Binder mutations against a DUF6088 family protein from Pseudomonas

The surface that the binder covers is a largely hydrophobic patch on the target's helices, bordered by a strand and by loops carrying arginine and lysine. The target, a DUF6088 family protein from Pseudomonas, may be represented here by a single domain. The structures and all effects on binding are informed estimates from computation, and none has been measured.

Target sequence: MLLGAFIFYIAAVETRFGARKLAPEMIIRSLANVQSELIVATGASVSNKWGLTTQVPVRYVFLTTGRSRVLQVGKTTVSIRHAPRWLMALGATGAGDAIRALDWLGKASVGDAVSKLHKLLPESEWRALVSAHRSLPAWMAKAICARSNCT

Starting binder, a 93-residue miniprotein: HKKEELNTLKDQMFVEFILLIVEAKEAGDEKMVRKLSKVNKEFIKEVKKGGSPKAILKILKKLYNTIKDDKELFKEGLDDLKSMMKKIKKLLQ

Here is the predicted structure of the unmutated complex.
Amino acid sequence: MLLGAFIFYIAAVETRFGARKLAPEMIIRSLANVQSELIVATGASVSNKWGLTTQVPVRYVFLTTGRSRVLQVGKTTVSIRHAPRWLMALGATGAGDAIRALDWLGKASVGDAVSKLHKLLPESEWRALVSAHRSLPAWMAKAICARSNCT
Amino acid sequence: HKKEELNTLKDQMFVEFILLIVEAKEAGDEKMVRKLSKVNKEFIKEVKKGGSPKAILKILKKLYNTIKDDKELFKEGLDDLKSMMKKIKKLLQ
């Protein structure tokens, strides 16, 4: 499969907004895919998406296991920021997003956030989160394990 | 440091190829889509060879020349390519 084949796939998808208005998320997903790089949404973005916060996130900031860099997508600036290994360990999954959301929300909000996450995540993703508790900061692991037996 | 700047520029070129190809496709210019795709294949080949600043600059110039005659459709693309060429020329100094 040529790199050009992925570009043609993106180009074959008609956009209602024109090329310079393409959702930067689609373009960043294509970049991540082609480079076999893990690039995911920030905890702020996930927290907003799931209703864990009313704050509007800074748009077009992403986390990566790779190097930090700033890209221009049309007139939009996209920031890709290196994140620590533990924050990225579960990858581009619901459980991974949950860890990033909890990290962004912080200790003071963790109890309420974990309660909401338990209700909104599929059971398989919740179990993955619980299974990862040993790799998480103590305050986060404590909150998760208060709702599920961490053996 | 210059290696990181060059790698970011290659990422930026990848983004620019997507934007230009989609612009040509939306305009119904299938001939331009084929021309851009050919330059993109050359870009990928040069990146696989290591993507020296000189080789990347040559690709940028070719890309610029490919789109320059349709200034209305590619106004923003031409501006982006000029900016990228300035950056790569700085790396060659």

The binder lays helix 1 across the patch, between target Arg67 and Arg69 at one end and Arg20 at the other, with helices 2 and 4 contributing at the edges. Each variant is made from, and compared with, the best design so far, called the parent sequence.

1. In this model, E76Y appears to leave the binder far worse at binding the target. Binder Glu76, on helix 4, packs against target Arg20 and forms salt bridges with Arg20 and Lys75. Tyrosine replaces that charge with a bulky neutral ring, and the variant has no reliable placement on the target. The likely inference is that this basic corner needs an acidic partner.

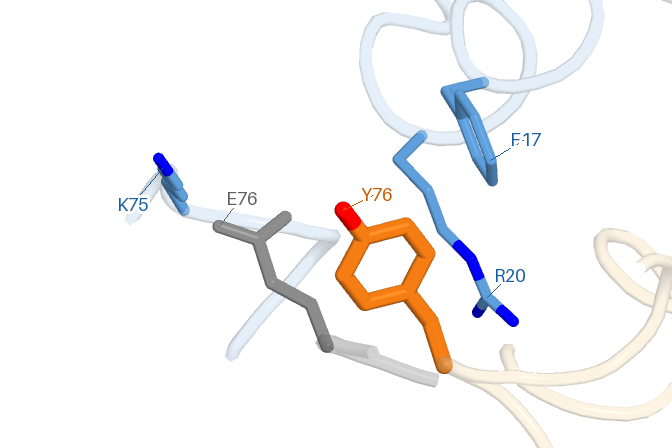
E76Y with target Phe17, Arg20 and Lys75; in all close-ups the old side chain is gray, the new one orange and the target's residues blue. Here and below, any dashes link polar atoms that lie close in one sampled model; the discussion ignores those that don't recur across predictions.

2. The pair I18N and E26H is predicted to underperform the parent sequence by a wide margin. On helix 1, binder Ile18 grazes target Ile10, Ile27 and Ser30, while Glu26 rests against target Gly18. The variant yields no dependable complex. A polar amide may be ill suited to the mostly nonpolar surroundings of position 18, or the histidine ring may fit poorly against the loop, but the two effects cannot be separated.

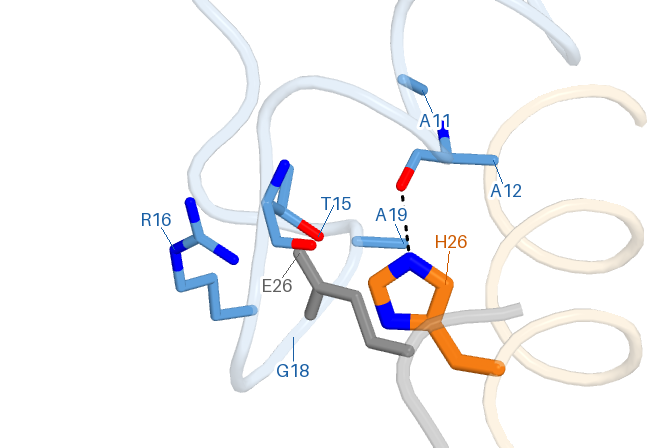
E26H with target Ala11, Ala12, Thr15, Arg16, Gly18 and Ala19.

3. On this prediction, F14M would make binding weaker. Binder Phe14, in the middle of helix 1, spreads over target Leu3, Ser30, Leu31 and Val34, whereas methionine reaches only Leu31 and Val34. Binder Thr8 also loses its hydrogen bond to target Arg67, and some new packing by binder Asn7, Asp11 and Val22 does not compensate. A broad, rigid ring probably fills this site better than a slender, flexible chain.

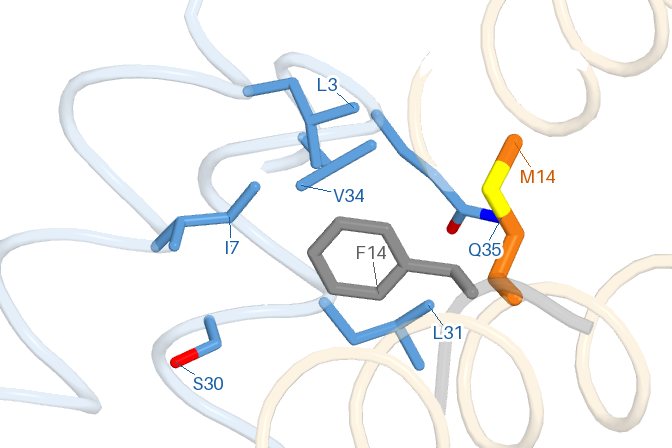
F14M with target Leu3, Ile7, Ser30, Leu31, Val34 and Gln35.

4. With N40T on the binder, predicted affinity roughly matches that of the parent sequence. Asn40, on helix 2, only brushes target Ile7. Threonine packs against it, and binder Ile18 settles onto target Ile27. The added contact is apparently too modest to matter, and the starting design remains the parent sequence.

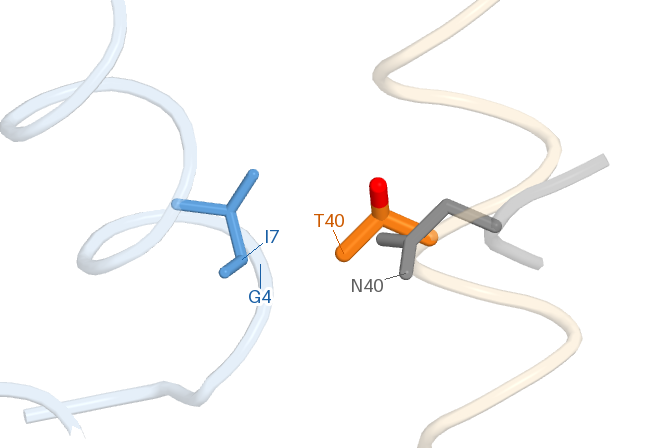
N40T with target Gly4 and Ile7.

5. V15F appears, in the model, to make the binder much poorer at binding. Val15 of helix 1 sits against target Ile27 and Val73, where a target helix meets the strand. With phenylalanine there, no convincing arrangement of the complex emerges. Both side chains are hydrophobic, so size is the probable cause: a ring in a space suited to valine could hold the whole helix off the surface.

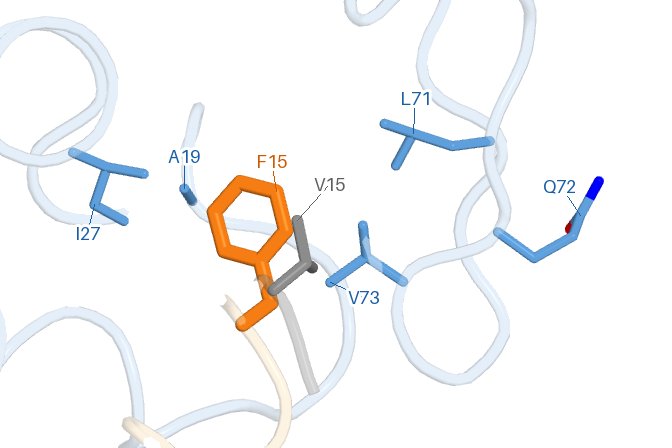
V15F with target Ala19, Ile27, Leu71, Gln72 and Val73.

6. The substitution N40F is predicted to outperform the parent sequence. Phenylalanine turns the glancing contact of binder Asn40 with target Ile7 into real packing, and binder Ile18 again meets target Ile27. Threonine produces the same pairings without benefit, so the difference presumably lies in how much nonpolar surface the ring covers. N40F is carried forward.

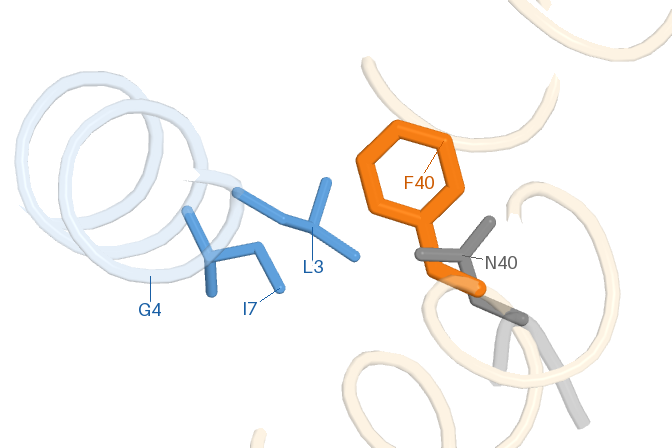
N40F with target Leu3, Gly4 and Ile7.

7. By this prediction, T8R together with E16L would weaken binding. In the parent sequence, binder Thr8 hydrogen-bonds to target Arg67 and binder Glu16 forms a salt bridge with target Arg20. Neither replacement keeps a stable contact. Along helix 1, Asn7 trades its backbone hydrogen bond to Arg67 for packing, while Asp11 and Val15 lose target Leu31 and Ile27, respectively. Arginine brings like charge toward Arg67 and leucine cannot pair with Arg20, so either mutation could be responsible.

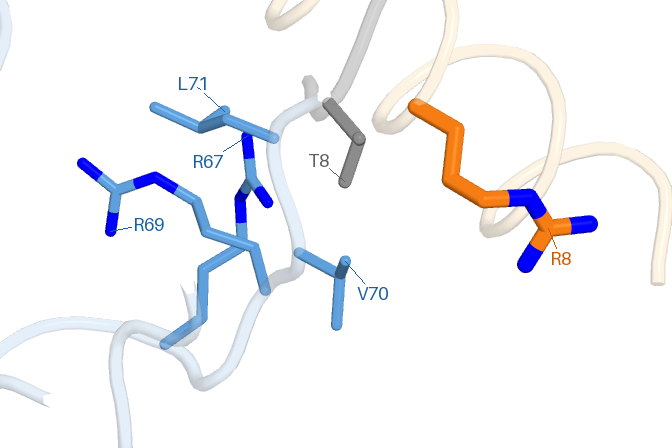
T8R with target Arg67, Arg69, Val70 and Leu71.

8. The variant bearing Q12H has a predicted affinity far below that of the parent sequence. Binder Gln12, on helix 1, packs against Gln72 of the target strand and hydrogen-bonds to its backbone. Histidine merely skims Val70 and Gln72. The hydrogen bond from binder Thr8 to target Arg67 goes too, as does the packing of binder Asp11 on target Leu31 and binder Val15 on target Ile27. Glutamine's long, flexible amide seems to fasten the helix to the strand in a way the ring cannot.

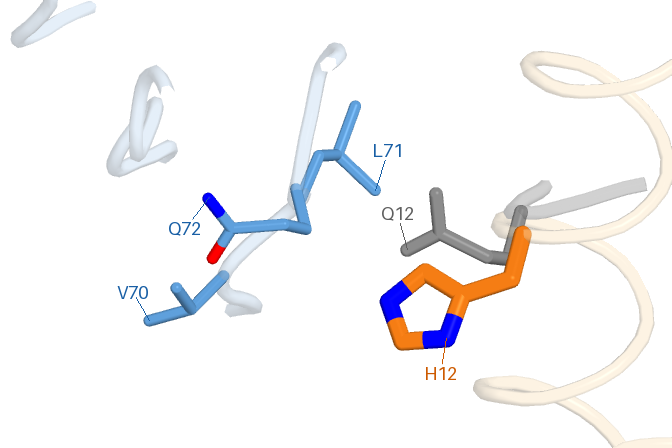
Q12H with target Val70, Leu71 and Gln72.

9. In this model, D11R seems to leave the binder far less able to bind. Asp11 of helix 1 packs against target Leu31 and Leu71 and forms salt bridges with Arg67 and Arg69. The mutation puts a long, positive side chain beside those arginines, and no trustworthy bound position is found. Repulsion, crowding and the loss of ion pairing may all contribute.

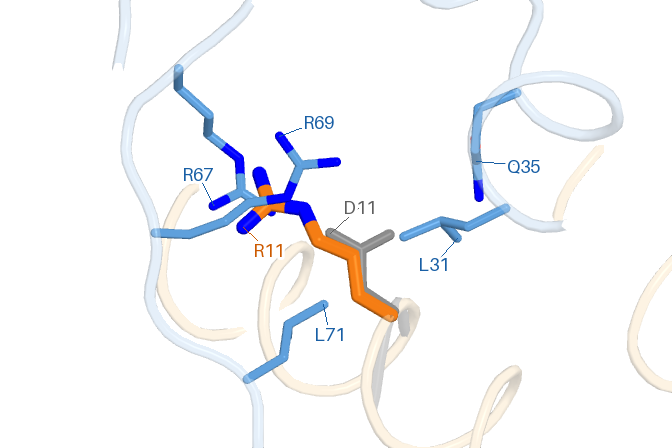
D11R, laid onto the earlier design's pose, with target Leu31, Gln35, Arg67, Arg69 and Leu71.

10. D11Y is computed to fall far short of the parent sequence. Tyrosine might be expected to suit target Leu31 and Leu71, and it adds no positive charge, yet this variant also lacks a reliable placement. Repulsion is therefore not needed to explain a loss at binder position 11. Both replacements are larger than aspartate and give up its salt bridges to Arg67 and Arg69, which suggests a site for a compact acid.

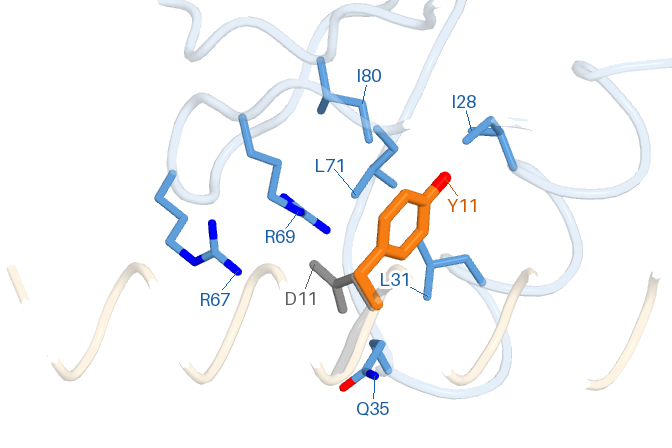
D11Y, laid onto the earlier design's pose, with target Ile28, Leu31, Gln35, Arg67, Arg69, Leu71 and Ile80.

11. On this prediction, F40W would loosen binding. Tryptophan keeps the packing of binder Phe40 on target Ile7 and extends to Leu3, while binder Glu26 gains a hydrogen bond to target Thr15. These added contacts do not explain the decline. The larger ring may fit less comfortably, in which case phenylalanine is near the useful size for this position.

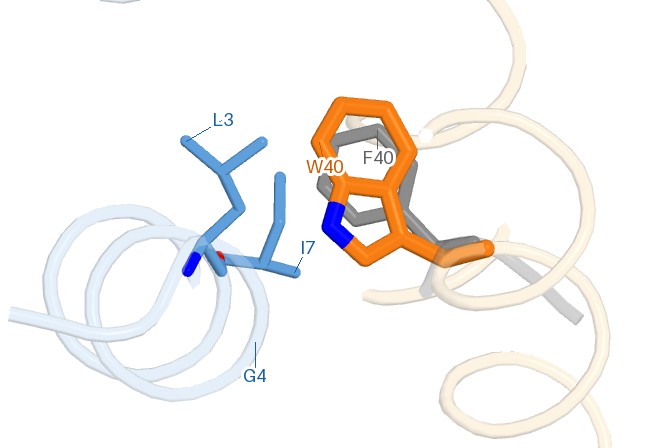
F40W with target Leu3, Gly4 and Ile7.

12. With Q12S and S37I on the binder, predicted affinity drops steeply. Serine at position 12 has no lasting contact with the target, so the link to Gln72 is gone, and binder Thr8, Asp11 and Val15 lose the same contacts as with Q12H. On helix 2, Ile37 packs against target Ile7 just as Ser37 does. Binder Glu26 gains hydrogen bonds to target Thr15. The resemblance to Q12H points to position 12, although this variant alone cannot assign the cause.

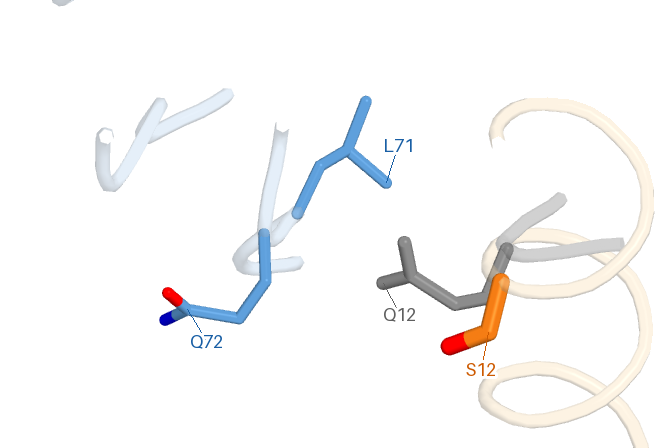
Q12S with target Leu71 and Gln72.

13. In the model, N7G appears to make the binder better at binding the target. Binder Asn7, early in helix 1, hydrogen-bonds to target Arg67 through its backbone, and glycine preserves that bond. The unchanged contacts do not account for the gain. Removing the side chain might give Arg67 more room, though glycine usually makes a helix less stable. N7G joins N40F in the parent sequence.

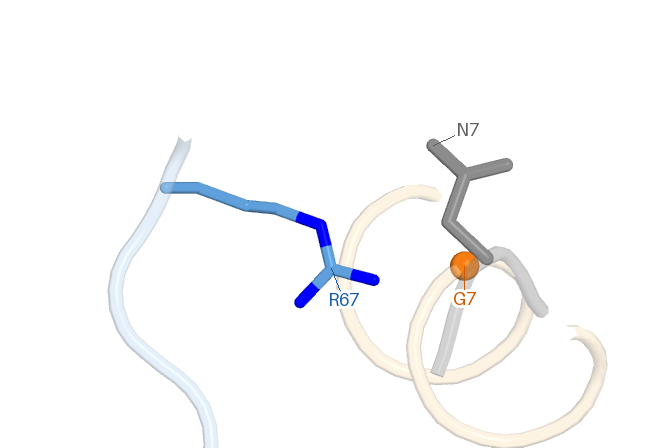
N7G with target Arg67.

14. Q12S by itself is predicted to perform far worse than the parent sequence. Serine again fails to hold target Gln72. Binder Thr8 loses its hydrogen bond to target Arg67, and binder Asp11 and Glu26 come away from target Leu31 and Gly18, respectively. The mutation thus causes a large predicted loss without S37I. Serine is probably too short to reach the strand, and histidine the wrong shape.

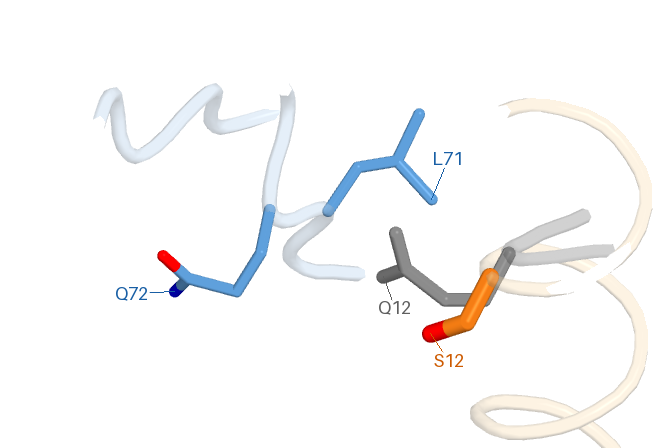
Q12S with target Leu71 and Gln72.

15. By this prediction, E4D combined with I44L would strengthen binding. Binder Glu4, near the start of helix 1, hardly reaches target Arg67, whereas Asp4 packs against it and forms a hydrogen bond through its own backbone. On helix 2, Leu44 packs on target Leu3 as Ile44 does. The visible change is at position 4, but leucine may also fit better or favor the helix, so neither mutation can be credited alone. Both are kept.

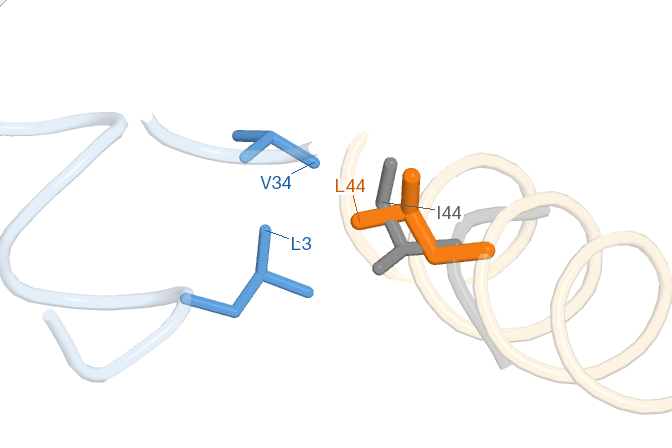
I44L with target Leu3 and Val34.

The best design carries E4D, N7G, N40F and I44L. It is predicted to bind far better than the starting design, and its interface is modelled with confidence.

Final binder: HKKDELGTLKDQMFVEFILLIVEAKEAGDEKMVRKLSKVFKEFLKEVKKGGSPKAILKILKKLYNTIKDDKELFKEGLDDLKSMMKKIKKLLQ

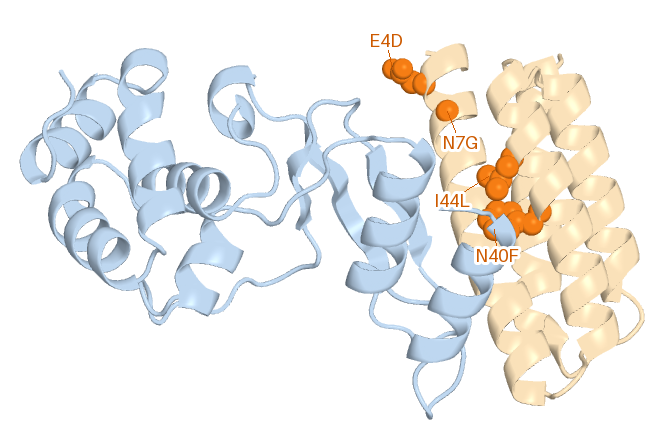
The whole final complex, with the target pale blue, the binder pale orange and the side chains that differ from the start as orange spheres.

Against this target, the predictions favor a hydrophobic center with closely matched side-chain sizes. Binder position 14 suits an aromatic ring over target Phe6, Leu31 and Val34, and position 15 a compact valine against Ile27 and Val73. Position 40 does best with phenylalanine, which in the final complex covers target Leu3, Phe6 and Ile7, with binder Leu44 also on Leu3.

Around this center, the predictions favor acids facing the target's basic residues: Asp11 at Arg67 and Arg69, and Glu76 at Arg20, supported by Glu16, Glu23 and Asp80, whose separate contributions are untested. Binder Gln12 supplies the hydrogen bond to the target strand. Near target Arg67, the preferred design has glycine at position 7 and retains Thr8, with Asp4 supported only in combination with Leu44. The changes to avoid are replacing the acids at 11 or 76 with bulky neutral or basic residues, exchanging Gln12 for serine or histidine, giving up the ring at 14, and enlarging Val15 to phenylalanine or Phe40 to tryptophan.